Student: The target is Polymerase nucleotidyl transferase domain-containing protein.

Target sequence: MDQSKVEKAVREYREGLEKLFGDQLVGVTLYGSFARGEGREDSDIDVLCVLRGPFDYGEAVRRSSELTASLSLAYDVVLSRVFVSEADLKTRNLPFFMNVRREGVPA

Starting nanobody: EVQLVESGGGLVQTGGSLRLSCTASGSISSFLLMGWYRQVPGTQYELVAGIFSEGAIYYEDSVKGRFTISRDNAKNTLYLQMNSLKPEDTGMYYCAGDDLGSGDPSWGQGTQVTVSS

Predicted structure:
Amino acid sequence: MDQSKVEKAVREYREGLEKLFGDQLVGVTLYGSFARGEGREDSDIDVLCVLRGPFDYGEAVRRSSELTASLSLAYDVVLSRVFVSEADLKTRNLPFFMNVRREGVPA
Amino acid sequence: EVQLVESGGGLVQTGGSLRLSCTASGSISSFLLMGWYRQVPGTQYELVAGIFSEGAIYYEDSVKGRFTISRDNAKNTLYLQMNSLKPEDTGMYYCAGDDLGSGDPSWGQGTQVTVSS
């Protein structure tokens, strides 16, 4: 998979999320194999969607589902997203969060 | 404080299967992320497969399509079905979770998986 295609897909995804969530969206962070430069043709594009303050996870998923599906189809990729709060991302000590803080690529 | 206990590791030949289990002493439904880690060379732990509190699932590329994570909240148990095992999958596997109310993650003791050629 072309790195330029990954960057374009993630940028469009962030822009779409900005329209959906407005000021609540802190940012989108690429993680996983593509963030490490190890992505393959069949790799998921793993993105962490960071929201300000408390939110309803089911609501966030529902609001973003059409955007996620349409961009996945348009780019012929699998966009895999997870929502977390900014507070959790900054403070949690599980290795996953520590690795994202170290290796994640802001979009 | 929730305690986690792993089981299911062992020695298996290439192409074989193992099923790991992780039983918690309390509810796992409040964990932000619960998953299986393995130790990566250079002392970093890497998330192999994880389930987020809202049900989203993550797999590392190297195991996608071969491993399946699942949980049973009524039994406070997390599972990892490991199929089509390769020698590269050899390692110590840890169950770990990040309780929403806790400052530190909970870890199991680890279970060894060894895949022979």
């Amino acid at each position: 998979m072309d790195q330029s295609k990954v960057e374009k897909a993630v940028r469009e995804y962030r822009e779409g999320l900005e329209k959906l969530f407005g000021d609540q969206l802190v940012g989108v962070t690429l993680y996983g194999s593509f963030a490490r430069g190890e992505g393959r043709e069949d790799s998921d594009i793993d993105v962490l969607c960071v929201l300000r303050g408390p939110f309803d996870y089911g609501e966030a998923v529902r609001r973003s589902s059409e955007l996620t599906a349409s961009l996945s189809l348009a780019y012929d990729v699998v966009l895999s997203r997870v929502f977390v709060s900014e507070a959790d991302l900054k403070t949690r000590n599980l290795p996953f969060f520590m690795n994202v803080r170290r290796e994640g690529v802001p979009a | 404080e929730v305690q986690l206990v792993e089981s299911g590791g062992g020695l298996v030949q290439t192409g074989g299967s193992l099923r790991l289990s992780c039983t918690a002493s309390g509810s796992i439904s409040s964990f932000l992320l619960m998953g299986w880690y393995r130790q990566v060379p250079g002392t970093q732990y890497e998330l192999v497969a994880g389930i987020f509190s809202e049900g989203a699932i993550y797999y590392e590329d190297s195991v996608k399509g071969r491993f399946t994570i699942s949980r049973d909240n009524a039994k406070n148990t997390l599972y990892l079905q490991m199929n089509s095992l390769k020698p590269e999958d050899t390692g110590m596997y840890y169950c770990a979770g990040d309780d929403l109310g806790s400052g530190d993650p909970s870890w199991g003791q680890g279970t060894q998986v060894t895949v022979s050629s």

Tutor: All structures and outcomes here are computed rather than measured, with each mutation's effect inferred from a prediction of the interface.

Student: Rate the binder mutation Y58I, numbered sequentially along the chain: is it predicted to help, hurt or be neutral?

Tutor: It helps greatly in the prediction and becomes the running best. In CDR2, Y58 lies against the target's Y31 and D46. Isoleucine reaches target F96 instead, while binder F52 gains contact with target V84. A compact, nonpolar side chain probably suits this hydrophobic patch better than a long phenol.

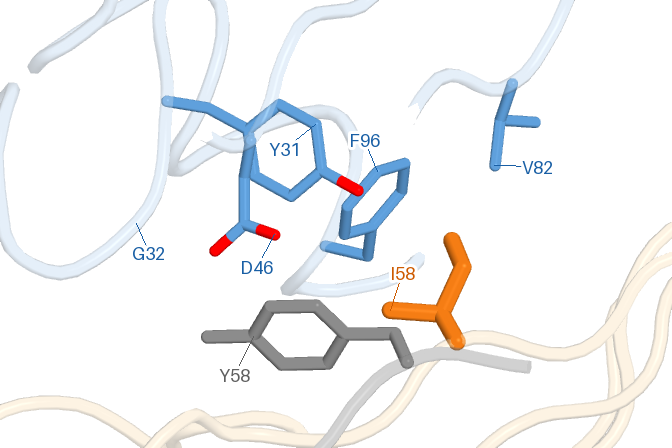
Y58I near target Y31, D46, V82 and F96, with the old side chain gray, the new one orange and target residues blue. The close-ups each come from a single predicted structure, whose polar contacts are dashed; the discussion ignores those that don't recur across predictions.

Student: Is D98L predicted to strengthen or weaken binding?

Tutor: To weaken it sharply. In CDR3, D98 forms a salt bridge with the target's R92 and touches L94 in the same loop. Leucine cannot pair with that charge, and the variant has no reliable modelled placement.

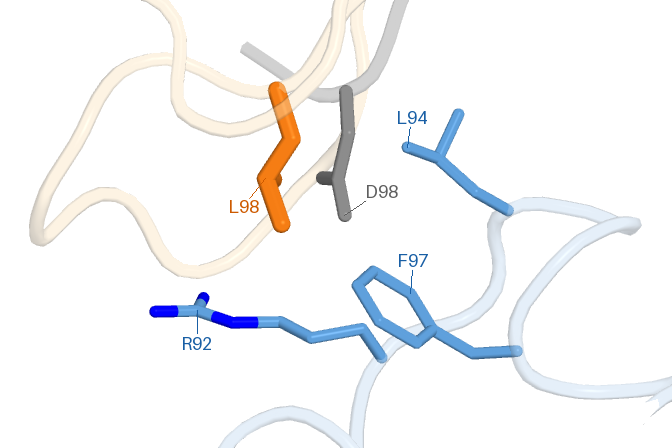
D98L with target R92, L94 and F97.

Student: How does L33M compare with the running best in predicted affinity?

Tutor: It matches closely and is not kept. In CDR1, L33 nestles against the target's L94, F96 and F97. Methionine loses F97, while binder I58 picks up target Y31. A flexible hydrophobic chain seems an adequate substitute here.

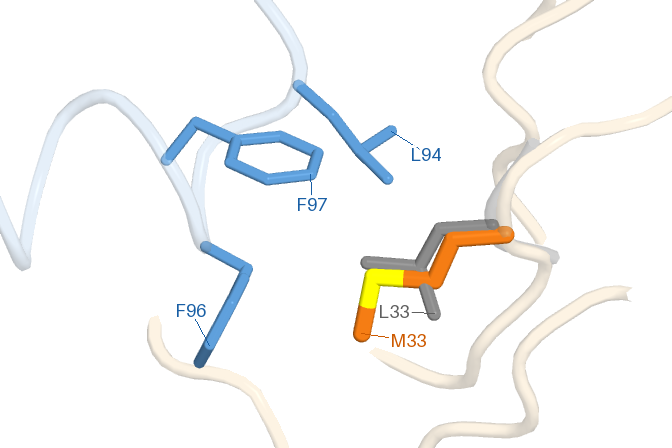
L33M with target L94, F96 and F97.

Student: Describe how L100Y is expected to bind compared with the running best.

Tutor: About equally well, so leucine stays. L100 in CDR3 only grazes target R92, whereas tyrosine rests against it. Binder E46 also moves away from the like-charged target E103. Both changes look favorable, yet neither shows in the outcome.

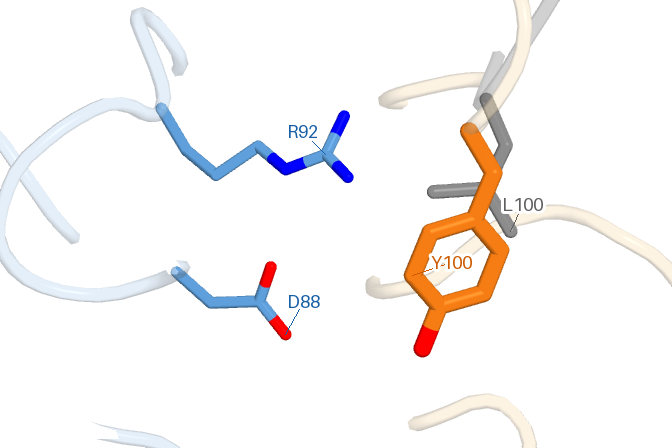
L100Y with target D88 and R92.

Student: What is the predicted verdict on F52L: helpful, harmful or neutral?

Tutor: Helpful, and it joins Y58I in the running best. In CDR2, F52 sits on the target's strand residues V82 and V84, whereas leucine meets Y57 on a helix. The smaller side chain may fit more comfortably. Binder E46 again leaves target E103, but that brought no gain in the previous round.

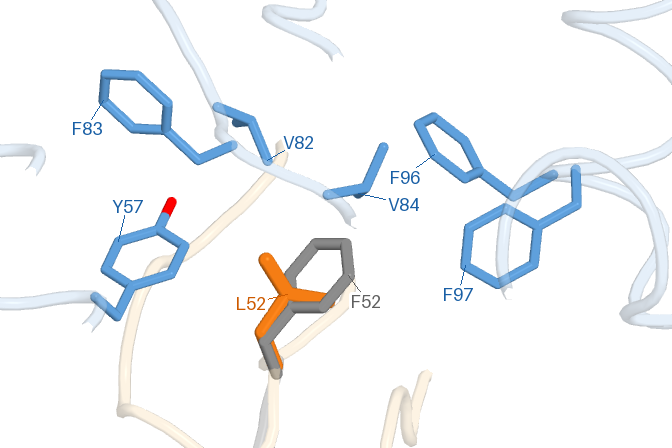
F52L with target Y57, V82, V84 and F96.

Student: Should E54Y strengthen or weaken modelled binding?

Tutor: It weakens it. Both glutamate and tyrosine at this CDR2 position touch target Y57, but binder L52 loses its own contact there. An extra ring earns no new partner, and it may displace its neighbor.

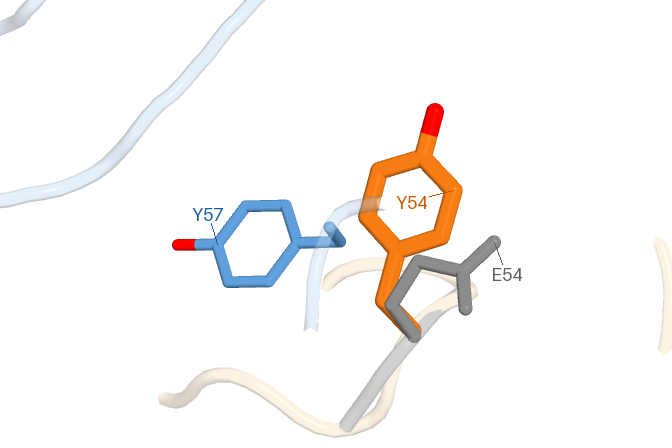
E54Y with target Y57.

Student: Where does L32Y stand against the running best in computed affinity?

Tutor: It outperforms it and is carried forward. This CDR1 position keeps its target partners D88, R92 and F97, which a polar-tipped aromatic ring plausibly suits better than leucine. Elsewhere, binder L100 gains a backbone hydrogen bond to R92, and W107 reaches target L94 as L33 and Y37 leave it. Binder G103 loses a backbone hydrogen bond to target N93. The benefit may therefore lie partly in this rearrangement.

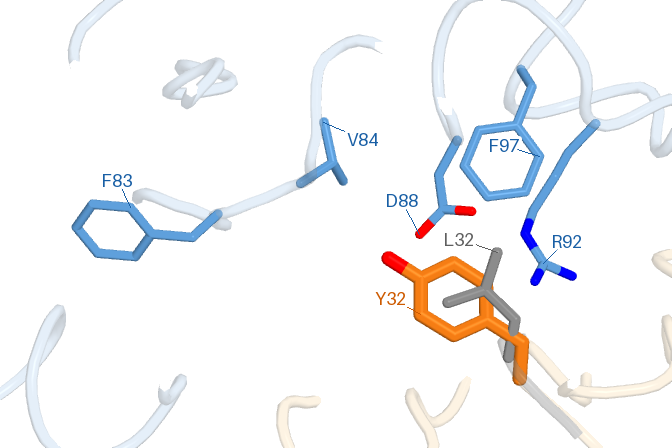
L32Y with target D88, R92 and F97.

Student: Describe the predicted binding of L33Y relative to that design.

Tutor: It is weaker. L33 covers target F96 and F97. Tyrosine gives up F96, reaches L94 and hydrogen-bonds to D88, but binder Y32 loses D88, R92 and F97. The adjacent tyrosines seem to compete for one site. Binder E54 also approaches the like-charged target D56.

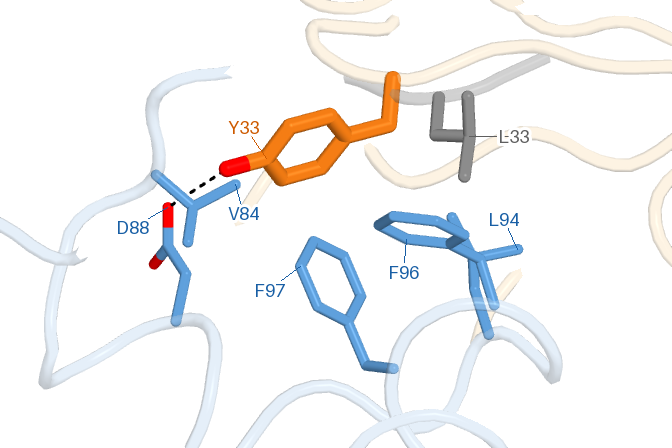
L33Y with target D88, L94, F96 and F97.

Student: Rate I58Y by the predictions: does it help, hurt or change nothing?

Tutor: It hurts badly. I58 now contacts target V82 and F96, and restoring the original tyrosine leaves no trustworthy arrangement of the complex. This agrees with the first round, suggesting that the ring is too bulky or polar here.

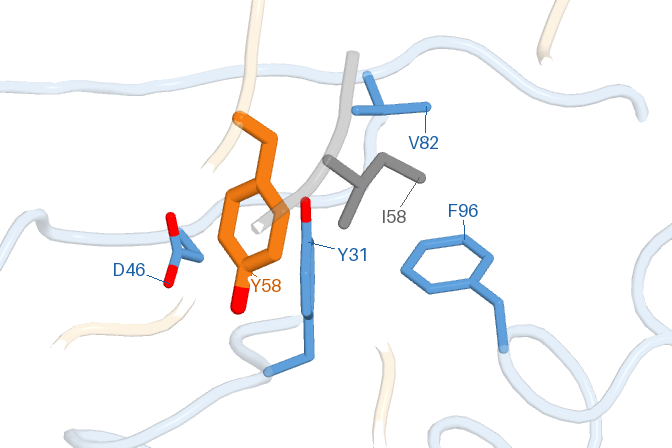
I58Y with target Y31, D46, V82 and F96.

Student: Is D99H predicted to tighten or loosen binding?

Tutor: Neither, so aspartate stays. This CDR3 residue hydrogen-bonds to target R92 through the backbone, and histidine preserves that bond. The negative charge itself appears dispensable.

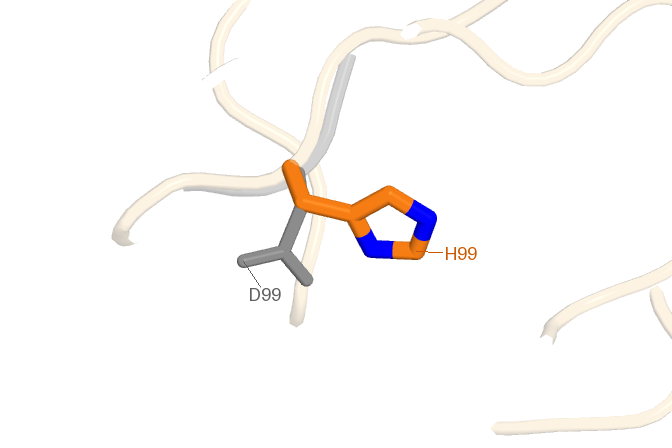
D99H, with no target residue near enough to draw.

Student: How does the expected affinity of D98E compare with the running best?

Tutor: It falls far short. Glutamate retains the salt bridge to target R92 and the contact with L94, and binder Y32 and D61 even gain hydrogen bonds. However, binder L100 loses its backbone bond to R92, and W107 leaves L94. The extra methylene may shift CDR3, so the charge alone is evidently insufficient.

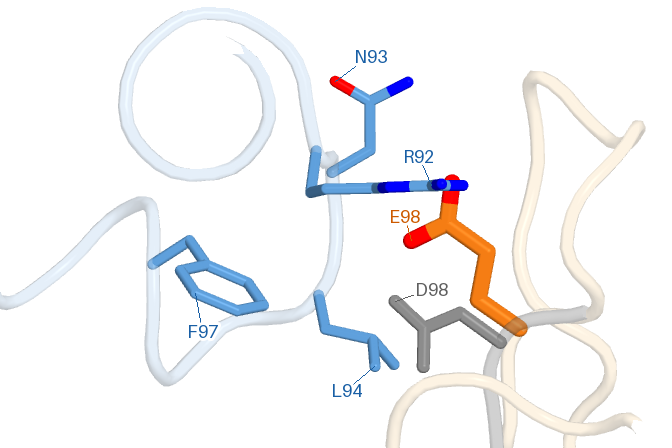
D98E with target R92, N93, L94 and F97.

Student: Describe how E54L binds in the model, against the running best.

Tutor: More weakly. Leucine still touches target Y57, and binder Y32 gains a hydrogen bond to target D88, but binder L52 again comes off Y57. Both more hydrophobic replacements fare worse than glutamate, so this position may prefer a polar side chain.

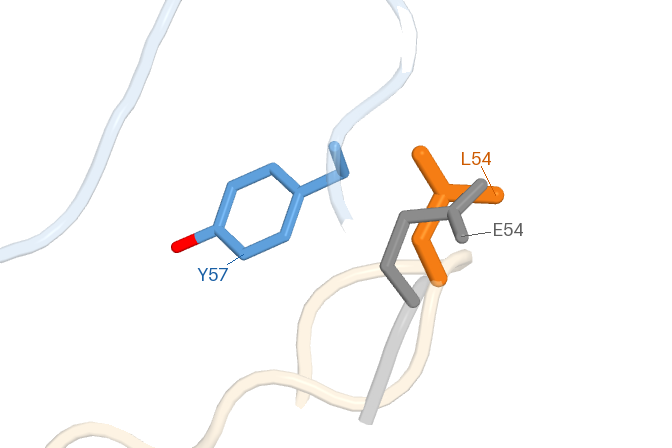
E54L with target Y57.

Student: Would the predictions call I58L helpful, harmful or neutral?

Tutor: Neutral, and isoleucine stays. Leucine contacts the same target residues, V82 and F96, so either aliphatic shape seems to serve. Binder E46 nears target E103, and L52 loses target Y57 without evident cost. That loss alone is therefore a doubtful explanation for the results at binder position 54.

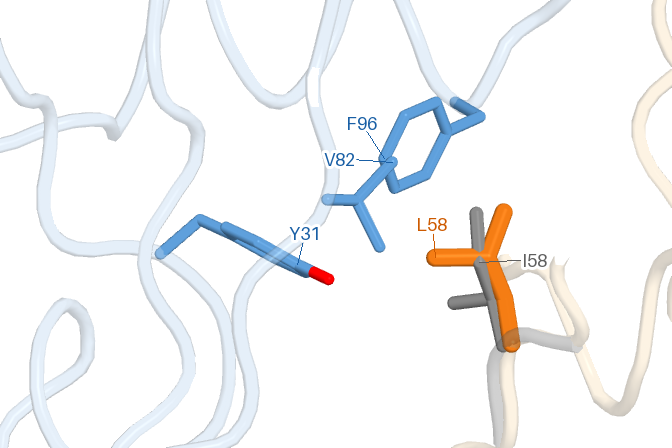
I58L with target Y31, V82 and F96.

Student: Is the binder's G97L expected to strengthen or weaken binding?

Tutor: To weaken it greatly, with no credible binding geometry. G97 in CDR3 just brushes target L94. Leucine may find no room there, or the loop may need a backbone shape that glycine adopts more easily.

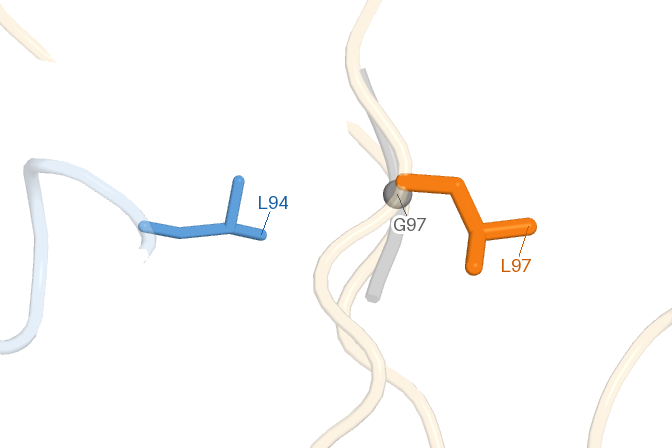
G97L laid onto the earlier design's pose, with target L94.

Student: How does the binder's A96L measure up in predicted affinity?

Tutor: It falls well below the running best. A96, at the base of CDR3, also makes only glancing contact with target L94, and the leucine variant cannot be placed with confidence. Light contact need not mean spare room, and the added bulk could disturb the nanobody's own packing.

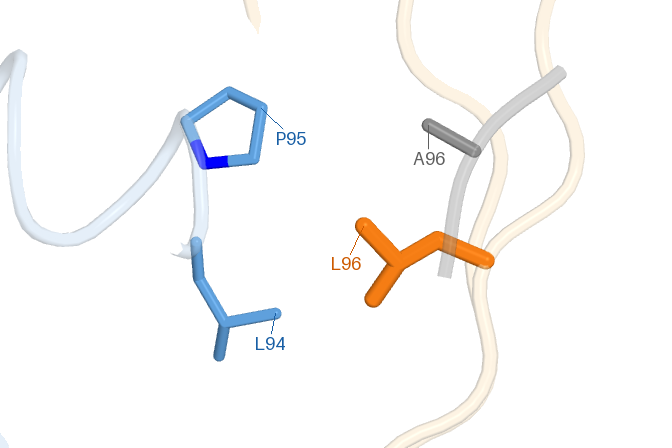
A96L with target L94 and P95.

Student: Describe the computed binding of D98I beside the running best.

Tutor: It is far weaker, with no dependable pose. Isoleucine cannot reproduce aspartate's salt bridge to target R92, and having hydrophobic target L94 nearby does not rescue it. Together with leucine and glutamate, this suggests that both charge and short reach matter.

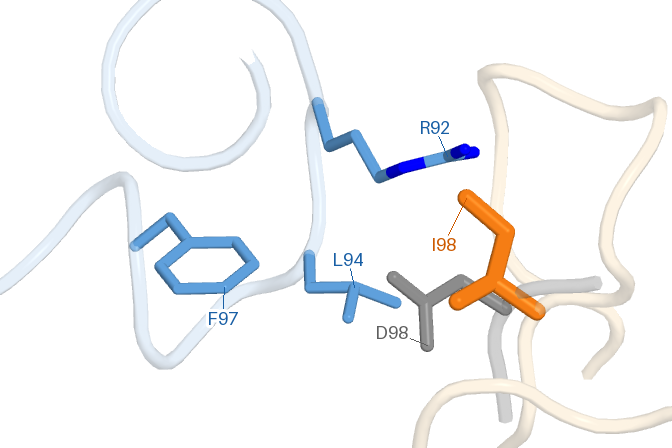
D98I with target R92, L94 and F97.

Student: Rate the predicted effect of A56M: help, harm or neither?

Tutor: Considerable harm. A56 in CDR2 fits against target Y57, whereas methionine extends to V61. Binder Y32 leaves target D88 and R92 and hydrogen-bonds to the backbone of F83, while binder L33 trades target F97 for L94. The long side chain may push the nanobody into a poorer seating.

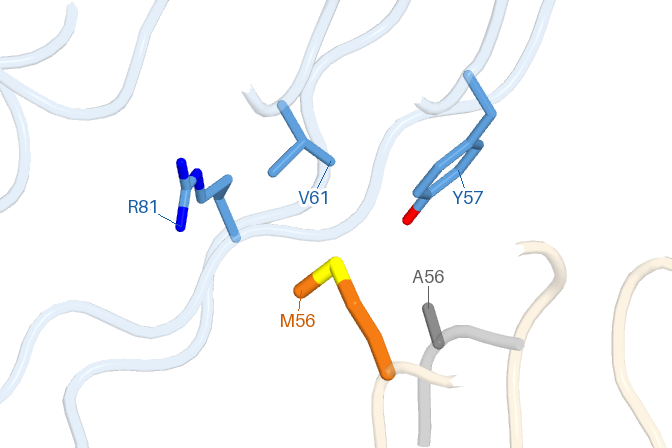
A56M with target Y57, V61 and R81.

Student: Does L33V strengthen or weaken predicted binding?

Tutor: It weakens it severely, and no convincing complex emerges. Valine is shorter and branches close to the backbone, so it may fail to reach target F96 and F97 as leucine does. With methionine tolerated earlier and tyrosine unfavorable, the position seems to need length without a ring.

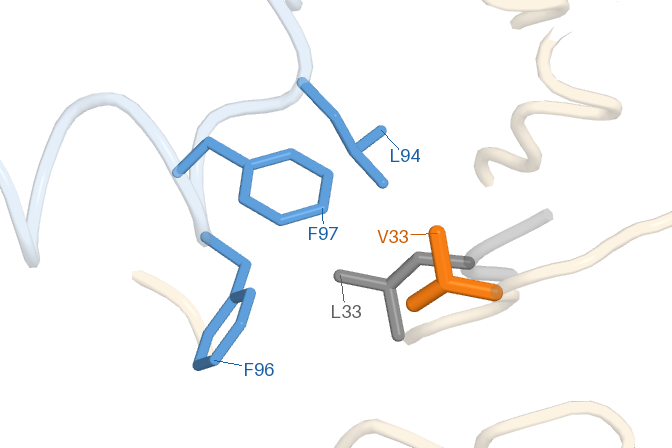
L33V with target L94, F96 and F97.

Student: How does D99Q compare with the running best in modelled affinity?

Tutor: It falls far behind. Glutamine only skims target R92, and the backbone hydrogen bonds to it from binder positions 99 and 100 disappear. Binder W107 also leaves target L94, though L33 and Y37 regain it. Histidine was tolerated, so a shifted loop is likelier than lost charge as the cause. The contacts do not show why glutamine would shift it.

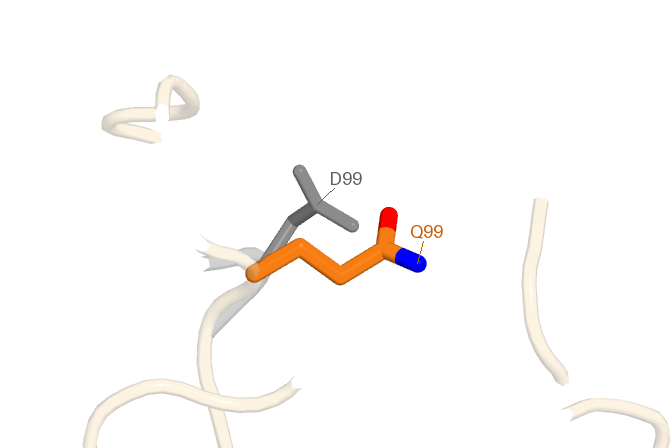
D99Q, with no target residue within drawing range.

Student: Which design is best overall?

Tutor: The one carrying L32Y+F52L+Y58I. It is predicted to bind far better than the starting nanobody, with a confidently modelled interface.

Its sequence: EVQLVESGGGLVQTGGSLRLSCTASGSISSFYLMGWYRQVPGTQYELVAGILSEGAIIYEDSVKGRFTISRDNAKNTLYLQMNSLKPEDTGMYYCAGDDLGSGDPSWGQGTQVTVSS

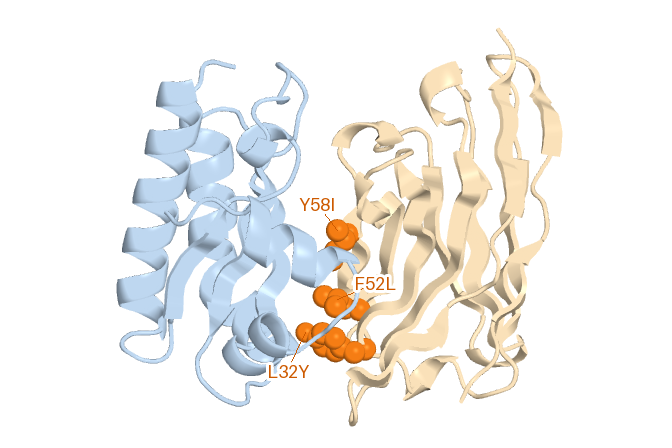
The whole final complex, with the target pale blue, the binder pale orange and the side chains that differ from the start as orange spheres.

Student: What does this target want from a binder?

Tutor: The predictions favor medium-sized aliphatic side chains on its hydrophobic patch: isoleucine or leucine at binder 58 against target V82 and F96, and leucine or methionine at 33 beside F96. They favor tyrosine at 32 against target D88, R92 and F97. Around target Y57, they prefer leucine at 52, glutamate at 54 and a small alanine at 56.

In CDR3, they favor aspartate at 98 paired with target R92, supported by backbone hydrogen bonds from 99 and 100. The framework contributes too, though no round tests it: binder Y37, Y45, L47 and W107 cover the target's L94 to F96 stretch, while E60, D61 and K64 form salt bridges with target R36, R40, D44 and D46.

The predictions argue against enlarging binder 56, 96 or 97, tyrosine at 33 or 58, valine at 33, hydrophobic replacements at 54 and glutamine at 99. They also warn against replacing D98, even with glutamate.